Designing a minibinder for a STAS/SEC14 domain-containing protein

How does a small helical protein cover an oily surface while accommodating the polar and charged groups around it? That is the problem posed by this site on a STAS/SEC14 domain-containing protein from Cytophagales, where helices and loops present leucine, isoleucine and phenylalanine alongside serine, arginine and glutamate.

The target sequence is: MKYSSANIDIDSGYYQGDPSLYFRFKGKFTEETSRLSSRAWHEEMDNNPLKQYVFIWDCEDMTGFEISARKLWYEYMSLHKHQIDRVVVISGSILIRNAARVMLEFFGLHSTVVKSREKFAEIKEMEGV

The starting binder, with 63 residues and three helices, is: MSKQDKAIEKLIKAAKKAFKDLKTKDWPELEVSMDDLFSAMDAFFKTATDDQIDKADKYIEKL

Predicted starting complex, target first:
């Protein structure tokens, strides 16, 4: 699947041999963006009910978010929690990485935090070793 | 104390509480402190400059 908008891009692919959804957050993550984009990845996961996905949250270009956007996103994740194997968070912000870890630990999802897209690419390339 | 300084202070206080509640695995308290942290982050990012984000990150790193 592929979804593109002003504030988020979503691309399906593979990470370390596992199906993945790569979320590129751009600018402010609004309630409208959260609701509309969630339909796209929700449908992908509904159409593939036996697939487990790695979520990759690329937050490097994120400048902010609405609290309602985060809560709505979380509600959609709760509905598909059984299809989310783990979450990789990419952010240069210590605050964002730690806040995401708190949320994901509370939600009961395994998480990995990565400081940059460059570091993420290094980790991805190591999968063949 | 400026409005921006109050937003940073509130953010750091909320982060301390959420990180403590996570470390102690106090799930009922964490549910509240997590929401408080994200509310403080929403308020902070509405007006935050890059310099203010770097300042907040330095404080959070010390926790």
């Amino acid at each position: 699947m592929k979804y593109s908008s002003a504030n988020i891009d979503i691309d399906s692919g593979y990470y370390q041999g596992d199906p993945s959804l790569y979320f590129r957050f751009k600018g402010k993550f609004t309630e409208e963006t959260s609701r509309l984009s969630s339909r796209a990845w929700h449908e992908e996961m509904d159409n593939n009910p036996l697939k487990q996905y790695v979520f990759i949250w690329d937050c490097e270009d994120m400048t902010g978010f609405e609290i309602s956007a985060r809560k709505l996103w979380y509600e959609y994740m709760s509905l598909h929690k059984h299809q989310i194997d783990r979450v990789v968070v990419i952010s240069g912000s210590i605050l964002i990485r730690n806040a995401a870890r708190v949320m994901l630990e509370f939600f009961g999802l395994h998480s990995t935090v990565v400081k940059s897209r460059e570091k993420f690419a290094e980790i991805k390339e190591m999968e063949g070793v | 104390m400026s409005k921006q300084d109050k937003a940073i202070e509130k953010l750091i206080k909320a982060a301390k509480k959420a990180f403590k509640d996570l470390k102690t695995k106090d799930w009922p308290e964490l549910e509240v402190s997590m929401d408080d942290l994200f509310s403080a982050m929403d308020a902070f990012f509405k007006t935050a400059t890059d310099d203010q984000i770097d300042k907040a990150d330095k404080y959070i790193e010390k926790l």

All structures and binding changes here come from computer prediction, not laboratory measurement. Each variant is built on the best design so far, called the parent, and is compared with it. Replacements are always in the binder.

1. Glu31, in the binder's second helix, rests against the target's Phe106. True or false: relative to the parent, E31G would favor binding? False; it is predicted to disfavor binding, and the parent stays. The variant cannot be placed on the target with confidence, so its contacts are unknown. Glycine makes a backbone more flexible and may unsettle this helix.

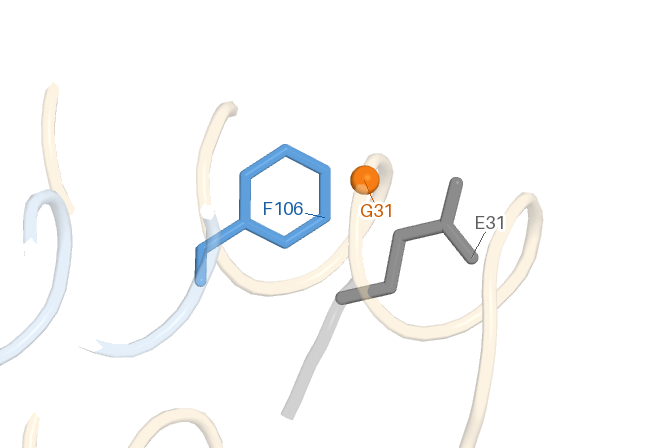
E31G is shown beside target Phe106, with the old side chain in gray, the new residue in orange and the target in blue. Only one of the repeated predictions is pictured each time, with dashes for its possible hydrogen bonds; the discussion ignores those that don't recur across predictions.

2. Lys25 sits in a binder loop and has no steady contact with the target. Should K25R be considered a gain-of-binding variant? Yes, it gains predicted binding and becomes the parent. Arg25 forms a salt bridge with the target's Glu105, probably because arginine's broad, charged tip reaches and holds the carboxylate more readily than lysine's does.

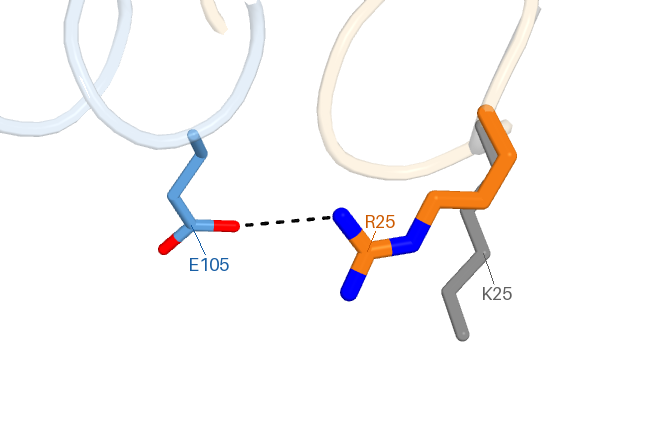
K25R is shown with target Glu105.

3. Asp42, in the binder's second helix, lies against the target's Phe65. Could you say whether D42A is a favorable change? Yes, it is predicted to be highly favorable, and it is carried forward. Ala42 touches the same ring, so no new contact explains the gain. Plausibly, alanine supports the helix and removes a negative charge from beside an oily side chain and the target's Glu66.

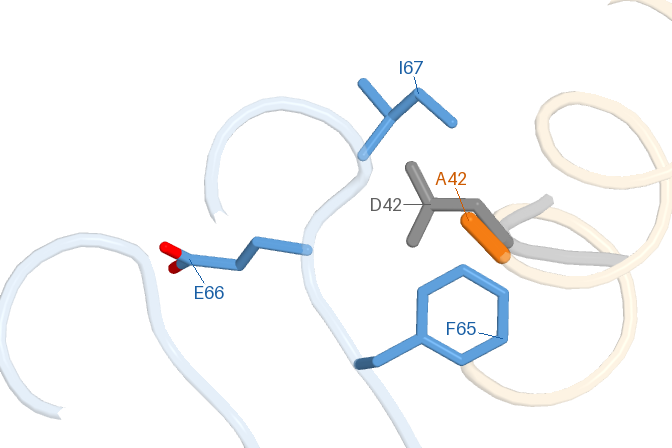
D42A is shown with target Phe65, Glu66 and Ile67.

4. From the same helix, Met41 reaches the target's Phe65, Leu95, Ile96 and Ala99. Will the target be bound less tightly after M41A? Yes, far less tightly in the prediction, so methionine stays. Ala41 keeps only the contact with Phe65. Its lone methyl group probably leaves a hollow where the long, flexible methionine fills the space between nonpolar target residues.

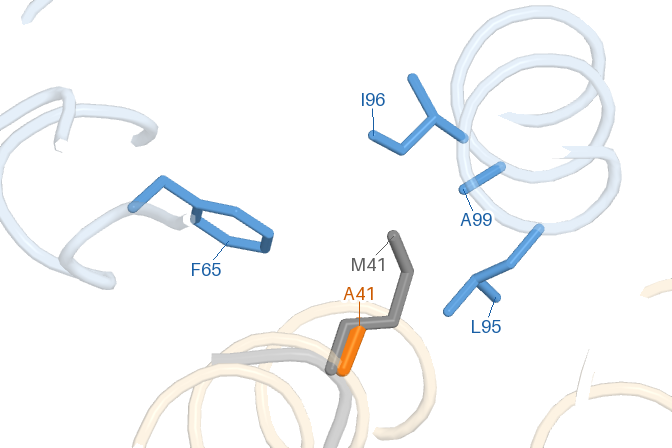
M41A is shown with target Phe65, Leu95, Ile96 and Ala99.

5. Phe19, in the binder's first helix, leans on the target's Asn98 and Val102. Is it true that F19L would favor binding? No; it is expected to weaken binding and is dropped. Leu19 only grazes target Asn98, Arg101 and Val102, although binder Ala42 picks up a contact with target Ile67. Leucine seems to lack the reach and flat surface that the ring supplies.

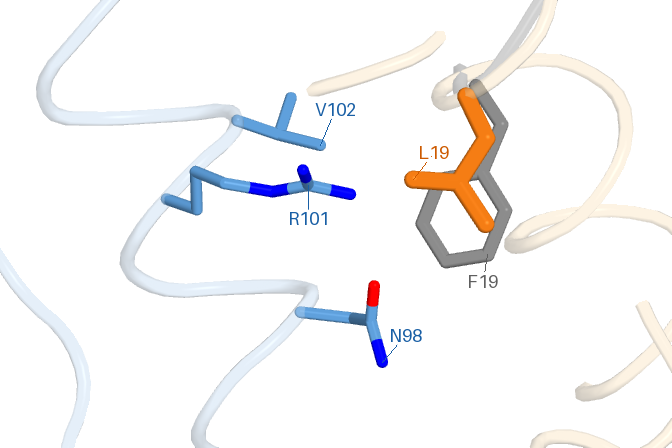
F19L is shown with target Asn98, Arg101 and Val102.

6. Ala18, also in the first helix, just brushes the target's Val102. Does A18L count as a gain-of-binding variant? No, the computed loss is large, and alanine remains. No reliable bound arrangement emerges for this variant. One possibility is that the space here is too tight for leucine, which would crowd either the target or the binder's own helices.

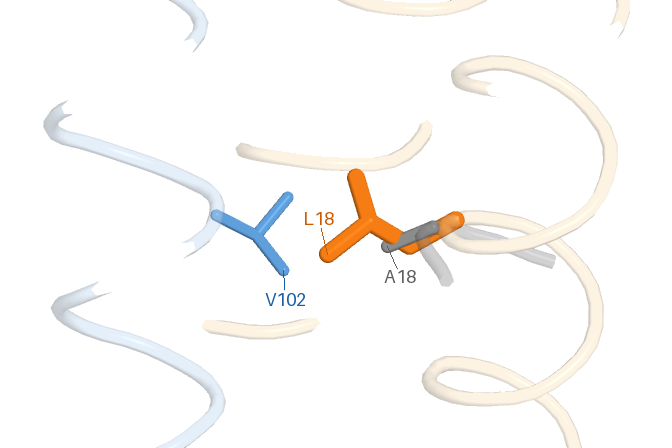
A18L is shown with target Val102.

7. Further along that helix, Leu22 meets the target's Val102 and Glu105. Would you call L22S favorable for binding? No, it is predicted to be unfavorable, and leucine is kept. Ser22 still touches Val102 and hydrogen bonds to Glu105. Binder Trp27 and Leu30 gain contacts with Glu105 and Val102 respectively, while binder Met34 loses Val102. The new hydrogen bond apparently cannot repay the loss of leucine's nonpolar bulk.

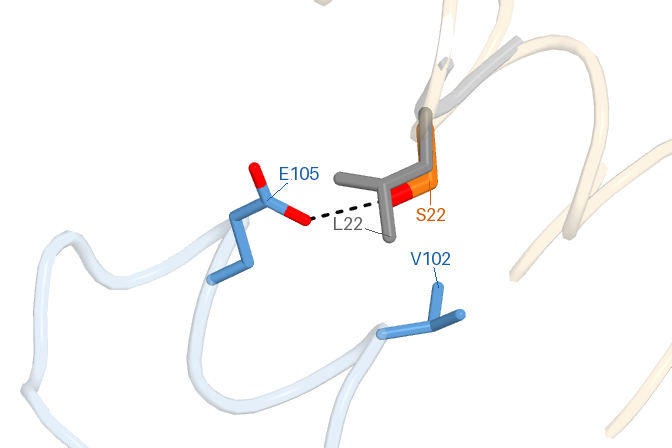
L22S is shown with target Val102 and Glu105.

8. Phe45, in the binder's second helix, covers target Leu95 and Ile96, while Ile53, in the third, has no lasting target contact. Will the target be held less tightly after F45M/I53M? No, the prediction is tighter binding, and the pair joins the parent. Met45 lies along the target loop of Thr63, Gly64 and Phe65, Met53 skims target Ser93, and binder Phe44 now meets Leu95. Flexible methionines may let the binder cover more of the site, but this variant cannot separate their contributions.

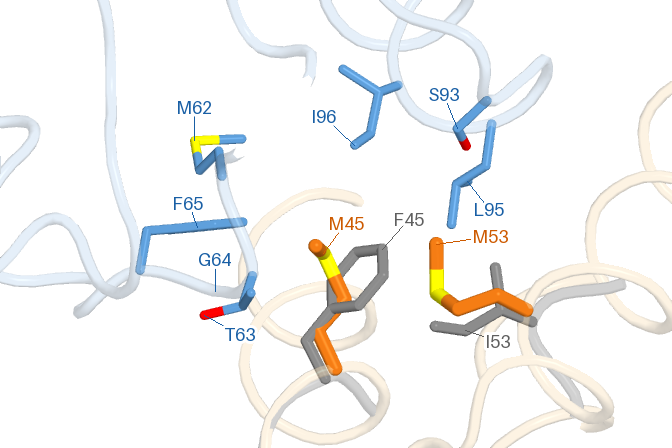
F45M/I53M is shown with target Met62 through Phe65, Ser93, Leu95 and Ile96.

9. The binder's Glu31 still rests on target Phe106. True or false: E31A would favor binding? False; predicted binding is essentially unaffected, and the parent stands. Ala31 keeps the contact with Phe106, which suggests that glutamate's charge and length are dispensable. The earlier loss with glycine may therefore reflect a looser helix or the absence of any side chain.

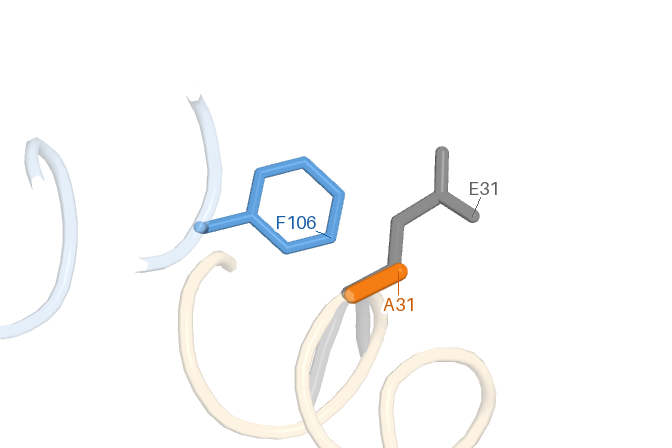
E31A is shown with target Phe106.

10. Asp57, in the binder's third helix, sits against target Ser93 and Ile94, hydrogen bonding to Ser93 and to the backbone of Ile94 and Leu95. Should D57L be regarded as a gain-of-binding variant? No, it loses a great deal of predicted binding and is set aside. Its position on the target is too uncertain to read contacts from. Aspartate probably caps the start of a target helix by accepting hydrogen bonds from exposed backbone amides, which leucine's side chain cannot do.

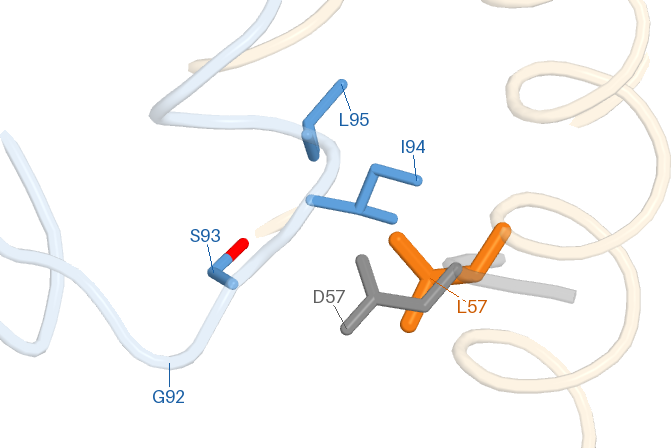
D57L is shown with target Gly92, Ser93, Ile94 and Leu95.

11. The binder's Asp57 thus keeps its bonds to target Ser93 and the adjoining backbone. Can you say whether D57V, with its shorter, branched side chain, is favorable? No, it is computed to be strongly unfavorable, so aspartate remains. Val57 touches only target Ile94, the hydrogen bonds are gone, and binder Met34 loses target Val102. Two nonpolar residues of different sizes both fare poorly, pointing to polar bonding as the likely requirement.

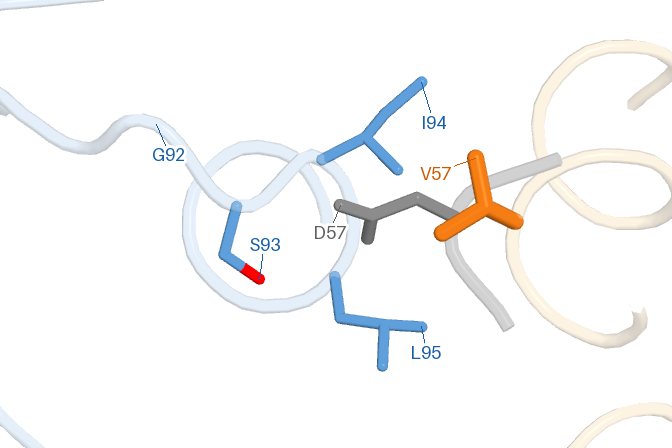
D57V is shown with target Gly92, Ser93, Ile94 and Leu95.

12. Leu37, in the binder's second helix, contacts the target's Ala99. Will binding be less tight after L37F? No, it is modelled as about equally tight, and leucine stays. Phe37 keeps Ala99 and adds target Leu95, while binder Ile60 gains target Asn98. There appears to be room for a ring, but extra contacts need not bring extra benefit.

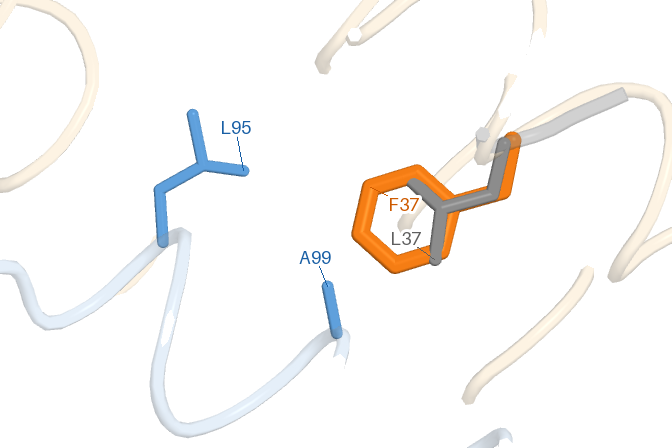
L37F is shown with target Leu95 and Ala99.

13. Met53, in the binder's third helix, makes only glancing contact with target Ser93. True or false: M53I, which restores the starting residue, would favor binding? False; it is predicted to disfavor binding, and methionine is retained. Ile53 has no steady target contact. Met53 therefore seems to contribute, at least alongside binder Met45, though so faint a contact hardly explains why.

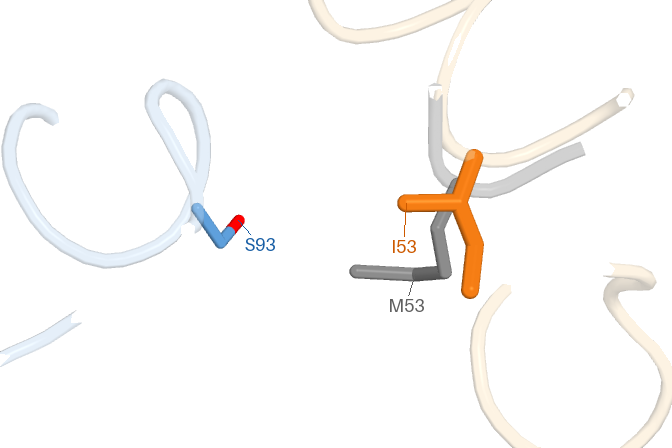
M53I is shown with target Ser93.

14. In the same helix, Lys58 makes no consistent target contact, and Glu61 lies against target Ile94. Is K58R/E61A a gain-of-binding variant? No, the expected effect is neutral, and neither replacement is kept. Arg58 finds no steady partner on the target, and Ala61 only brushes Ile94. Unless the two effects cancel, the glutamate's contact probably matters little.

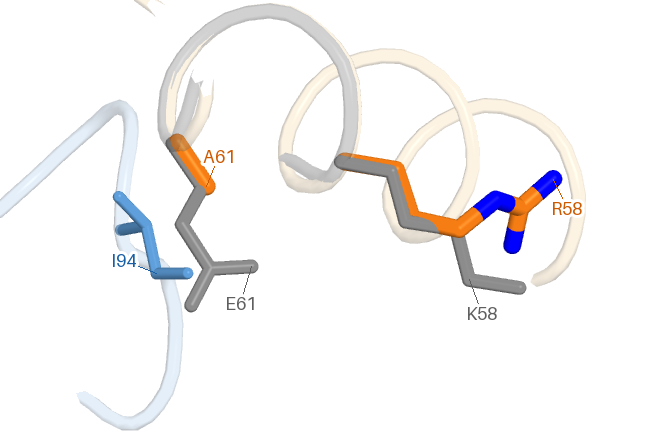
K58R/E61A is shown with target Ile94.

15. Asp5, early in the binder's first helix, has no stable contact with the target. Would you judge D5E a favorable change? It is predicted to be neither favorable nor harmful, so the parent is unchanged. Glu5 also stays clear of the target, and lengthening a distant side chain while keeping its charge presumably alters little.

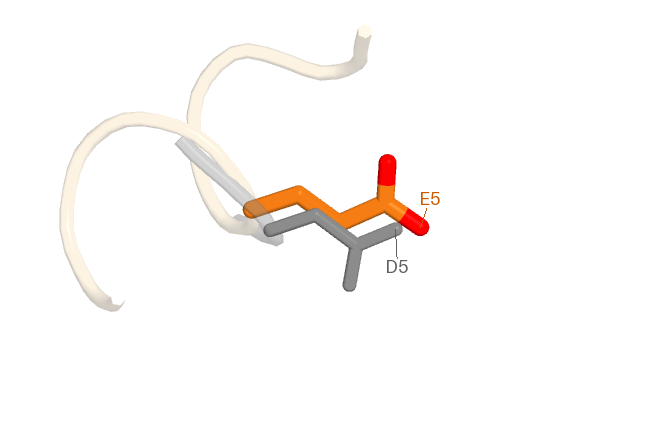
D5E is shown, with no target residue near enough to be drawn.

16. The binder's Glu31 touches target Phe106, and Ile60, in its third helix, nestles against target Ile94 and Leu95. Will the target be bound less tightly after E31L/I60F? Yes, predicted binding is far weaker, and both replacements are dropped. Leu31 still meets Phe106, while Phe60 keeps Leu95 but loses Ile94. A rigid ring may fit poorly at position 60, but neither replacement is tested alone, so either could be responsible.

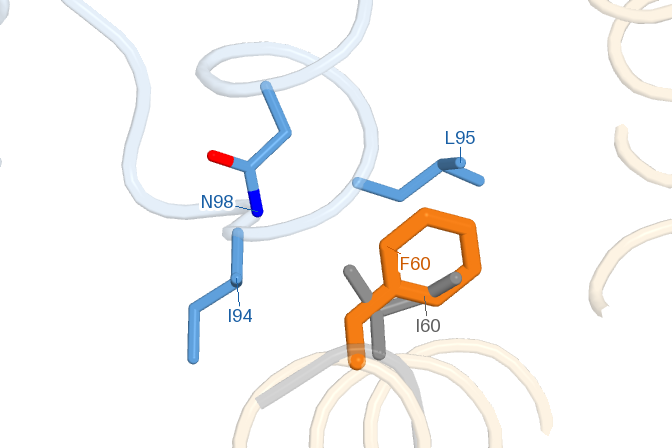
I60F is shown with target Ile94, Leu95 and Asn98.

The best design overall carries K25R/D42A/F45M/I53M. It is predicted to bind far better than the starting binder, and its interface is modelled with confidence.

Its sequence is: MSKQDKAIEKLIKAAKKAFKDLKTRDWPELEVSMDDLFSAMAAFMKTATDDQMDKADKYIEKL

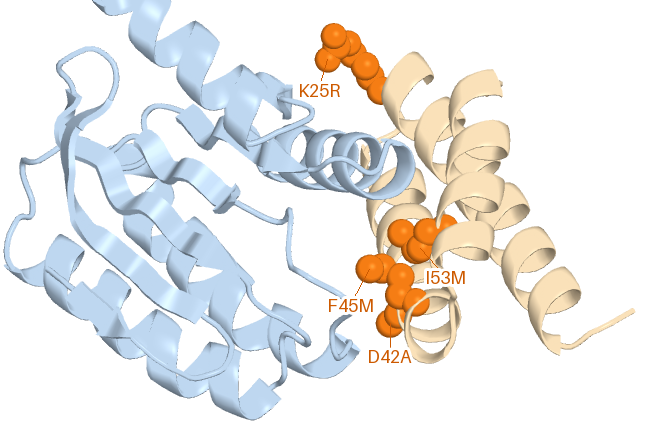
The final complex is shown with the target in pale blue, the binder in pale orange and the side chains that differ from the start as orange spheres.

What, then, does this target want from a binder? The predictions favor a broad nonpolar face on the second helix, with a long side chain such as Met41 reaching target Phe65, Leu95, Ile96 and Ala99. Binder Met34 and Phe38 extend that face, although they are never varied. Beside target Phe65, small, uncharged Ala42 is much preferred to aspartate. On the binder's first helix, bulky Phe19 and Leu22 cover target Val102, and elsewhere methionines at binder positions 45 and 53 are favored together.

Around this oily center, the predictions favor well-placed polar partners: binder Asp57 for target Ser93 and the neighboring backbone, and binder Arg25 for target Glu105. They tolerate alanine at binder position 31 and phenylalanine at 37. They disfavor glycine at 31, leucine at 18, nonpolar replacements at 57, smaller side chains at 19, 22 or 41, and the combination of Leu31 with Phe60.